The target is the transcription antitermination protein NusB.

Target sequence: MGIAESRRVARELALMVVYCSKVKERLKARDCEKEVLSLLDEEDLQISKVDEEAKRFYKKLIDAYEEHKDKALELIGQHLERWEIERMNPLDLAILELGVCELLGIGDVTYKVTISEAVNLAKKFSSNRAPLLVNAVMDSIAKTLGLAQ

Starting minibinder: MEELFVAFLETARPEIRRYRAAAADDDDDDEARRRRSRRAALSILLSRFRQFGKVANEYWAWRQR

Modelled complex:
């Protein structure tokens, strides 16, 4: 598994965990992580050399989410109306939160890759309209953060 | 939405466990096969989550009408 594919797997697993915390009110991502990973033996993420990057990047994503989620929600709220956020599919909001947390806390890839991968999550897991929303919001946030000159 | 996600977890769990139990009984000394089994379990989980996402999206859209 190449590095890019390992990171995609990591993002997909992180999305599931973050989504769990969005729909199971009051649970933090780490609590949901326990539930999701219980479906897999801990050794399913156990690094053989092939999976080591996925485990490493997944951990960075969850750590960044827990550290930055309040700021990420603030930034999202600057670019969407409150009623738009309240009506948003929790899956789409989870994609946005995870992607913005990656912009804020992870330097392993460029902001363009971060945005592209968030759009890919929306294409793979959500509606036909979600990719356009995710791209527009994250592009605007990247400009606000000074990442897109 | 929580009930749909819980159903997804409970549906996926026995499938993953059954697959792993079958692989363990077959041969325990082939590390390449064990790696394939571990990737298959993760792949099954992510595939089921993708299917769940499409269902959850349809339910959410219907609920907004």
């Amino acid at each position: 598994m190449g590095i890019a594919e390992s990171r995609r797997v990591a993002r997909e697993l992180a999305l599931m965990v973050v989504y769990c915390s969005k729909v199971k009110e009051r649970l933090k991502a780490r609590d949901c992580e326990k539930e999701v990973l219980s479906l897999l033996d801990e050794e399913d993420l156990q690094i053989s050399k092939v999976d080591e990057e996925a485990k490493r990047f997944y951990k960075k994503l969850i750590d960044a989410y827990e550290e930055h989620k309040d700021k990420a929600l603030e930034l999202i709220g600057q670019h969407l109306e409150r009623w738009e956020i309240e009506r948003m599919n929790p899956l789409d909001l989870a994609i946005l939160e995870l992607g913005v947390c990656e912009l804020l806390g992870i330097g392993d890839v460029t902001y363009k890759v971060t945005i592209s991968e968030a759009v890919n999550l929306a294409k793979k897991f959500s509606s036909n309209r979600a990719p356009l929303l995710v791209n527009a919001v994250m592009d605007s946030i990247a400009k606000t953060l000074g990442l897109a000159q | 939405m929580e009930e749909l996600f819980v159903a997804f977890l409970e549906t996926a769990r026995p499938e993953i466990r059954r697959y792993r139990a079958a692989a363990a009984d077959d041969d325990d000394d082939d590390e390449a096969r064990r790696r394939r089994s571990r990737r298959a379990a993760l792949s099954i989980l992510l595939s089921r989550f993708r299917q769940f996402g499409k269902v959850a999206n349809e339910y959410w859209a219907w609920r907004q009408r």

Every structure and binding outcome described here is a computational prediction, not a measurement.

## Mutant 1

What does F49→I/W60→T do to the starting binder?

Result: The pair is predicted to be very harmful. Binder F49 originally nestles among target L15, M16, Y19 and F125, while binder W60 lies along target R87 to P90 and hydrogen-bonds to the R87 backbone. The mutant cannot be placed reliably, perhaps because smaller side chains leave both surfaces poorly covered. The starting binder remains the current lead.

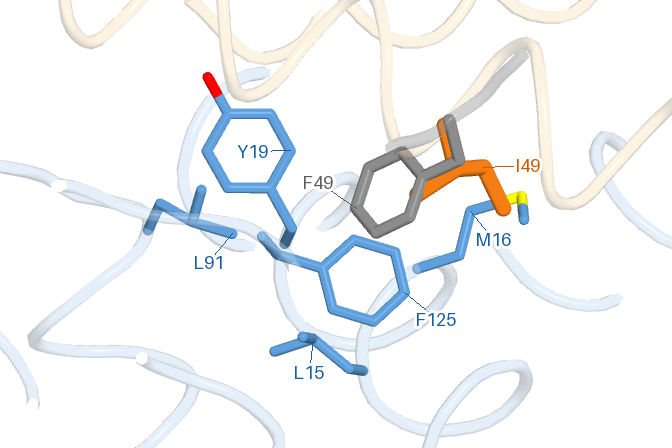
F49→I overlaid on the earlier pose, with the old side chain gray, the new one orange, and target L15, M16, Y19, L91 and F125 blue. In every panel, a dashed line is a polar contact in that particular model; the description keeps to bonds found in a majority of the models.

## Mutant 2

How does the current lead respond to M1→E/Q64→K?

Result: These substitutions are predicted to be harmful. Binder M1 rests on target V23, and binder Q64 only grazes target R87. With no dependable model of the mutant, the cause is uncertain: glutamate may suit the nonpolar valine poorly, or lysine may repel the arginine.

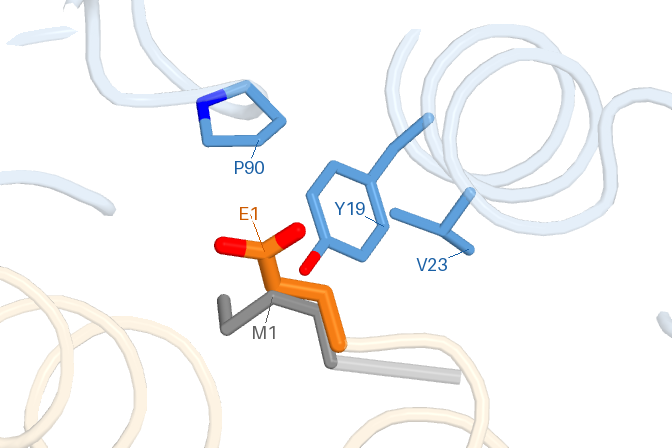
M1→E beside target Y19, V23 and P90.

## Mutant 3

What follows from L9→I/K54→W?

Result: A harmful effect is predicted. Binder L9 sits against target L39, which isoleucine only brushes. Binder K54 hydrogen-bonds to the backbone of target K123 and S126, whereas tryptophan merely skims that region. Binder F5 also loses target M16, and binder R13 loses its hydrogen bond to target S38. Either substitution could be responsible.

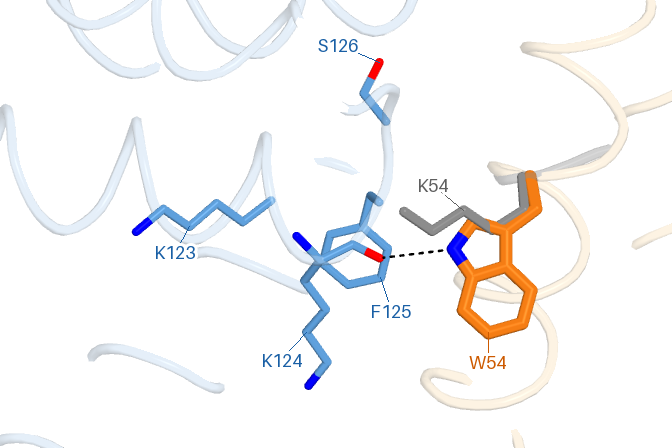
K54→W beside target K123, K124, F125 and S126.

## Mutant 4

How does R13→T/F49→I compare with the current lead?

Result: It is predicted to be very harmful. In the lead, binder R13 hydrogen-bonds to target S38 and touches L39, but the mutant has no trustworthy bound arrangement. F49→I has now fared badly with different partners, suggesting that isoleucine cannot replace the ring against target M16, Y19 and F125.

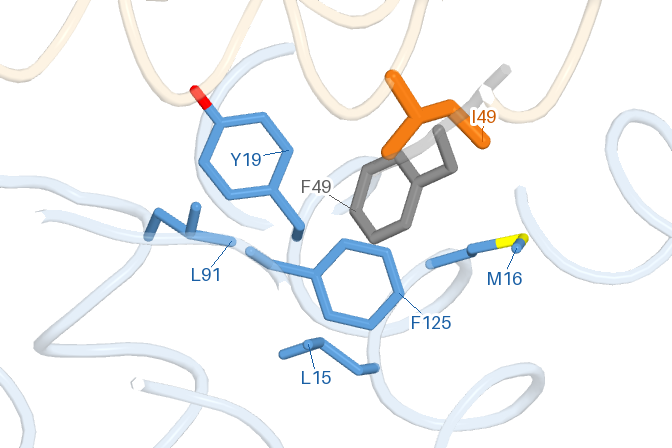
F49→I among target L15, M16, Y19, L91 and F125.

## Mutant 5

What is the effect of I16→L/R50→D?

Result: The combination is predicted to be harmful. Binder I16 contacts target L39, while binder R50 lies against target K124 and F125 and hydrogen-bonds to the K124 backbone. The mutant's placement is uncertain. Aspartate lacks arginine's reach and hydrogen-bond donors, a plausible cause, though the leucine may contribute.

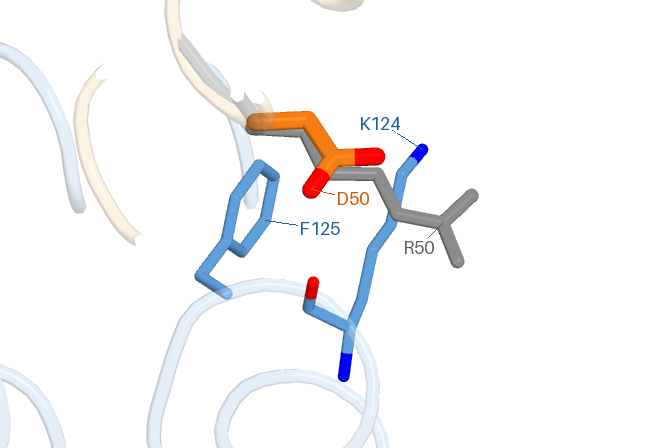
R50→D beside target K124 and F125.

## Mutant 6

What happens with A41→Q/L46→I?

Result: This pair is predicted to be helpful, and the mutant becomes the current lead. Binder L46 contacts target E12; isoleucine keeps that contact and adds M16 and F125. Binder position 41 stays marginal, grazing target L40 and D44 before and only L40 after. Elsewhere, binder M1 gains target P90 and binder L42 gains target L13, while binder F5 and F8 lose target M16 and binder R13 loses its bond to target S38. A better hydrophobic fit around position 46 may outweigh those losses, but neither substitution is tested alone.

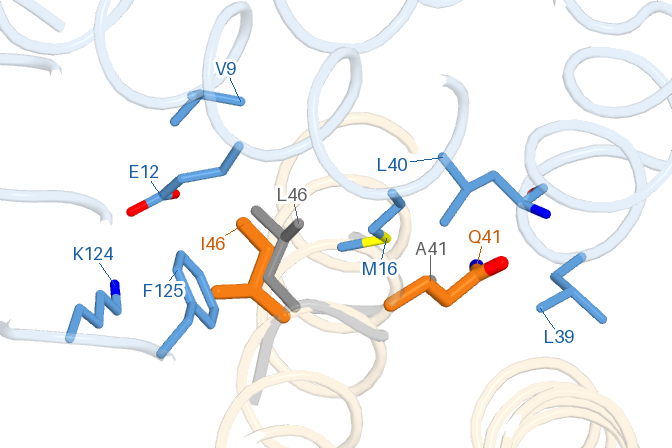
A41→Q/L46→I with target E12, M16, L40, F125 and nearby residues.

## Mutant 7

How does the new lead take L9→V/R17→Q?

Result: The substitutions are predicted to be harmless, with no real gain, and are not kept. Binder V9 still reaches target L39, and position 17 has no lasting target contact either way. Binder I46 loses target M16 at little apparent cost.

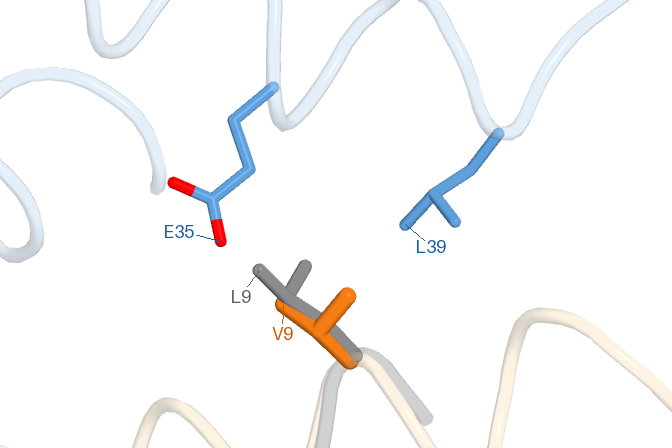
L9→V beside target E35 and L39.

## Mutant 8

What does D30→S/G53→M change?

Result: The change is predicted to be helpful, and both substitutions enter the current lead. Binder G53 only brushes target L91 and F125, whereas methionine settles against both and against Y19. Binder N57 gains a hydrogen bond to the target F125 backbone, although the binder gives up contacts with target P90, S126 and S127 at positions 1, 54 and 57, respectively. Binder loop position 30 makes no stable contact before or after, so methionine filling a hydrophobic gap is the likelier explanation.

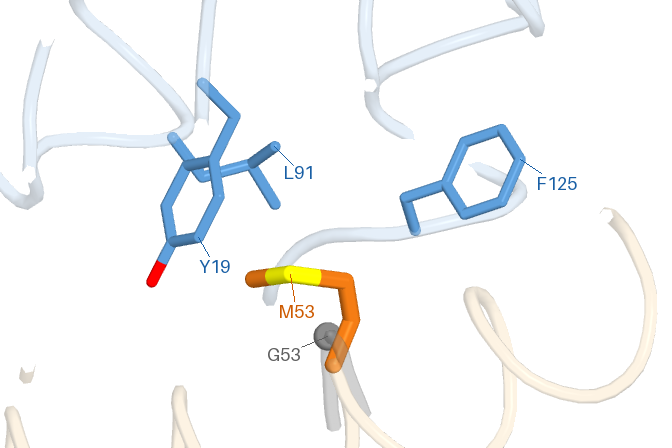
G53→M among target Y19, L91 and F125.

## Mutant 9

How does L42→M/F49→Y fare?

Result: It is predicted to be very harmful. In the lead, binder L42 meets target V9 and L13, and binder F49 meets target M16, Y19 and F125. No reliable complex emerges for the mutant. Tyrosine keeps the ring, but its hydroxyl may be crowded or buried without a partner; the methionine could also be at fault.

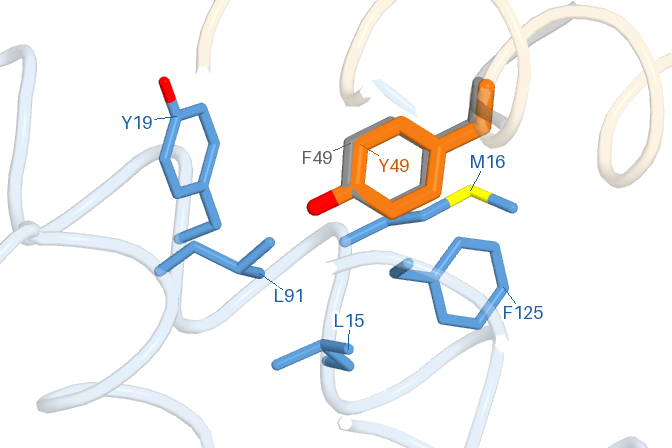
F49→Y among target L15, M16, Y19, L91 and F125.

## Mutant 10

What comes of V6→N/L42→V?

Result: Together they are predicted to be helpful, making this mutant the current lead. Binder V6 scarcely reaches target K24, but asparagine hydrogen-bonds to it. At binder position 42, valine keeps target L13 and trades V9 for L40. The gain could reflect the new polar bond, the shifted hydrophobic fit or both.

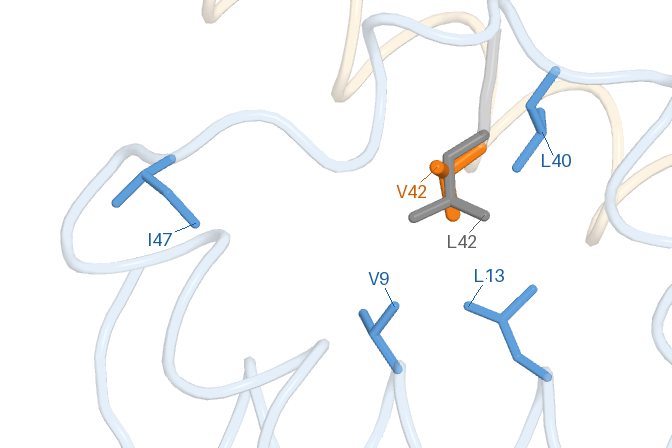
L42→V among target V9, L13, L40 and I47.

## Mutant 11

What is expected of R20→M/F49→K?

Result: A very harmful outcome is predicted. Binder R20 forms a salt bridge with target D41 that methionine cannot make. Lysine at binder position 49 would bring a charge against target M16, Y19 and F125. Both seem costly, though the mutant cannot be positioned well enough to tell.

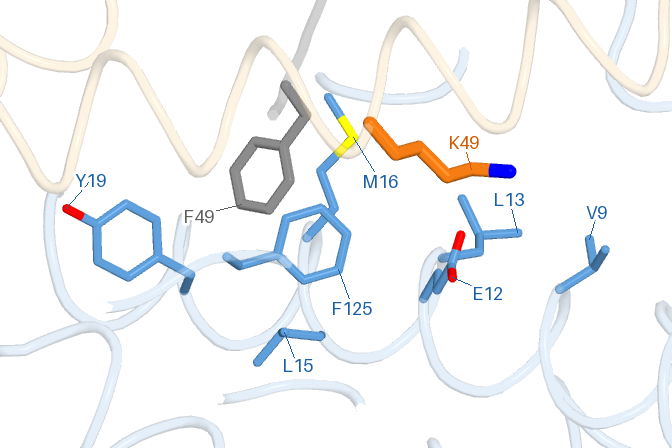
F49→K with target L15, M16, Y19, F125 and nearby residues.

## Mutant 12

Where does L4→F/E15→D leave the binder?

Result: The pair is predicted to be harmless, and the lead is unchanged. Neither binder position engages the target steadily, before or after. Shifts elsewhere may cancel out: for example, binder I46 gains target F125 as binder M53 loses it.

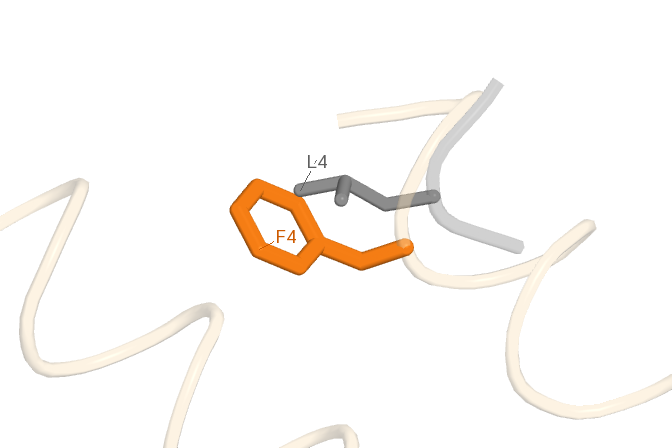
L4→F, with no target residue close enough to draw.

## Mutant 13

What does R17→Q/A61→D do?

Result: These substitutions are predicted to be harmless but bring no advantage, so they are not carried forward. Neither binder site has a persistent target contact in either form, which probably explains the tolerance. Binder R20 does lose its close packing against target D41.

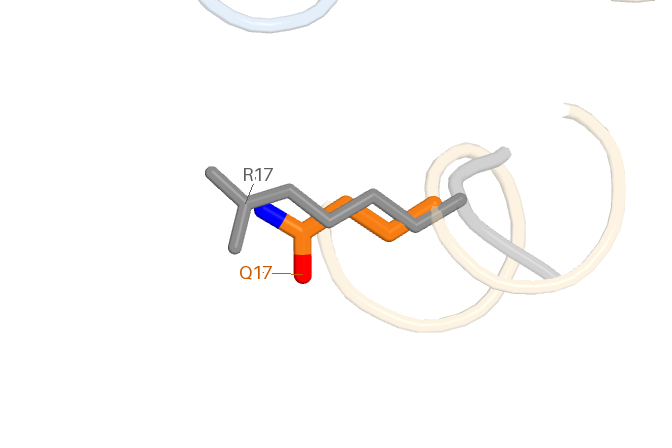
R17→Q, with no target residue near enough to show.

## Mutant 14

How does M1→N/F5→L affect the current lead?

Result: The mutant is predicted to be very harmful to binding. Binder N1 still touches target V23, and binder L5 retains target Y19, C20 and V23 while adding K24. The contacts therefore do not explain the large drop.

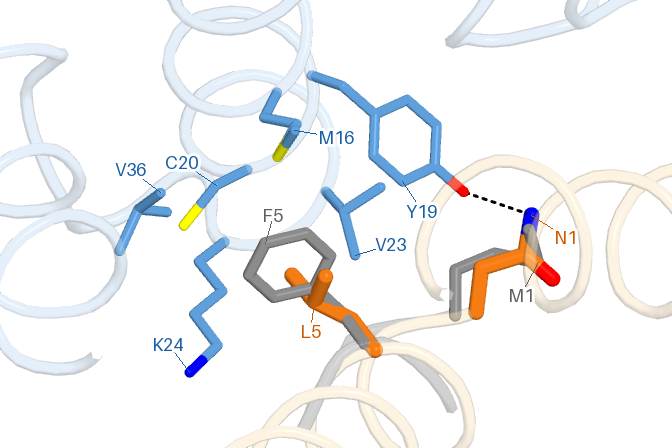
M1→N/F5→L with target Y19, C20, V23, K24 and nearby residues.

## Mutant 15

What about F5→V/M53→Y?

Result: This pair is predicted to be very harmful. Binder F5 covers target Y19, C20 and V23, and binder M53 fits against target Y19, L91 and F125. The mutant yields no convincing complex. Valine may cover too little and tyrosine may be too bulky, but their effects cannot be separated.

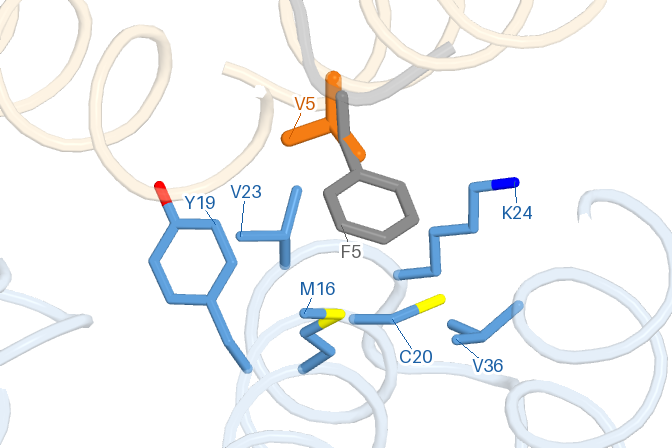
F5→V with target Y19, C20, V23 and nearby residues.

## Mutant 16

How does I16→Y/R35→L turn out?

Result: The substitutions are predicted to be very harmful. Binder Y16 keeps target L39 and adds L40, while binder L35 only grazes target S48, where arginine rested firmly. Binder R39 loses target M1, yet new contacts appear, including a salt bridge from binder R38 to target D44. These mixed changes do not account for so large a setback.

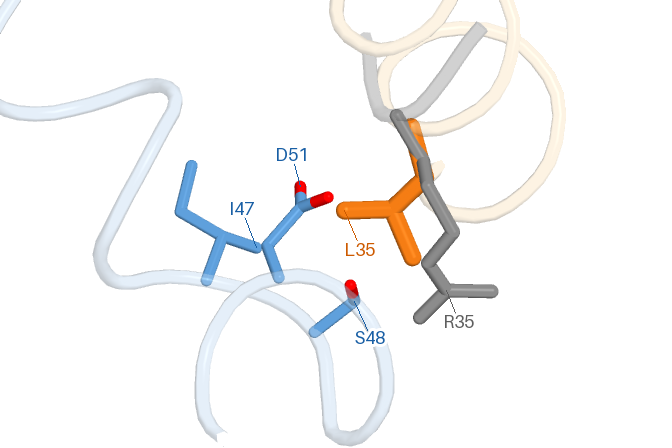
R35→L beside target I47, S48 and D51.

## The final design

The best design is mutant 10, which carries V6→N/D30→S/A41→Q/L42→V/L46→I/G53→M. It is predicted to be far better than the start, and its interface is modelled with confidence.

Final sequence: MEELFNAFLETARPEIRRYRAAAADDDDDSEARRRRSRRAQVSILISRFRQFMKVANEYWAWRQR

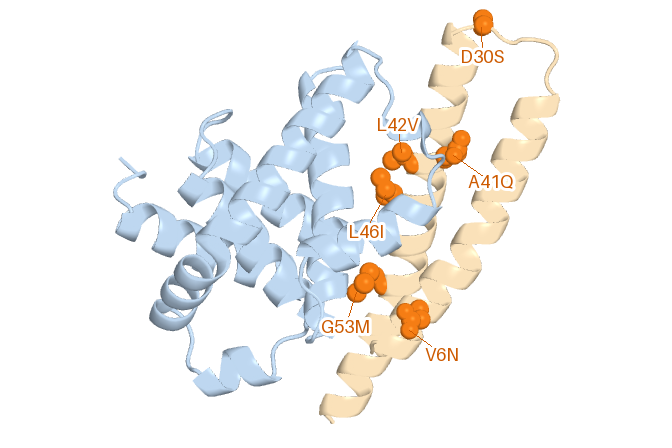
The final complex, with the target pale blue, the binder pale orange and the side chains that differ from the start as orange spheres.

## What NusB wants from a binder

The predictions favor a closely fitted hydrophobic center over target M16, Y19, L91 and F125, with phenylalanine at binder position 49 and methionine at 53. On the same helix, they favor branched nonpolar side chains: V42 against target L13 and L40, and I46 against target E12. The binder's other helix contributes F5 against target Y19, C20 and V23, and aliphatic residues at 9 and 16 against target L39.

Around this center, the favored design has polar partners: binder N6 for target K24, R20 for target D41, R38 for target D51, and R50 and N57 for the target backbone at K124 and F125. Binder W60 covers target M88 to P90.

Because substitutions come in pairs, advice on single positions is an inference. The strongest warning is against replacing binder F49, since mutants with isoleucine, tyrosine or lysine there all fare far worse. The predictions also discourage shrinking binder F5, making M1 polar, placing tyrosine at 16 or 53, and giving up the basic residues at 20, 35, 50 or 54. Binder positions 4, 15, 17 and 61 tolerate the substitutions tried, with no predicted gain in binding.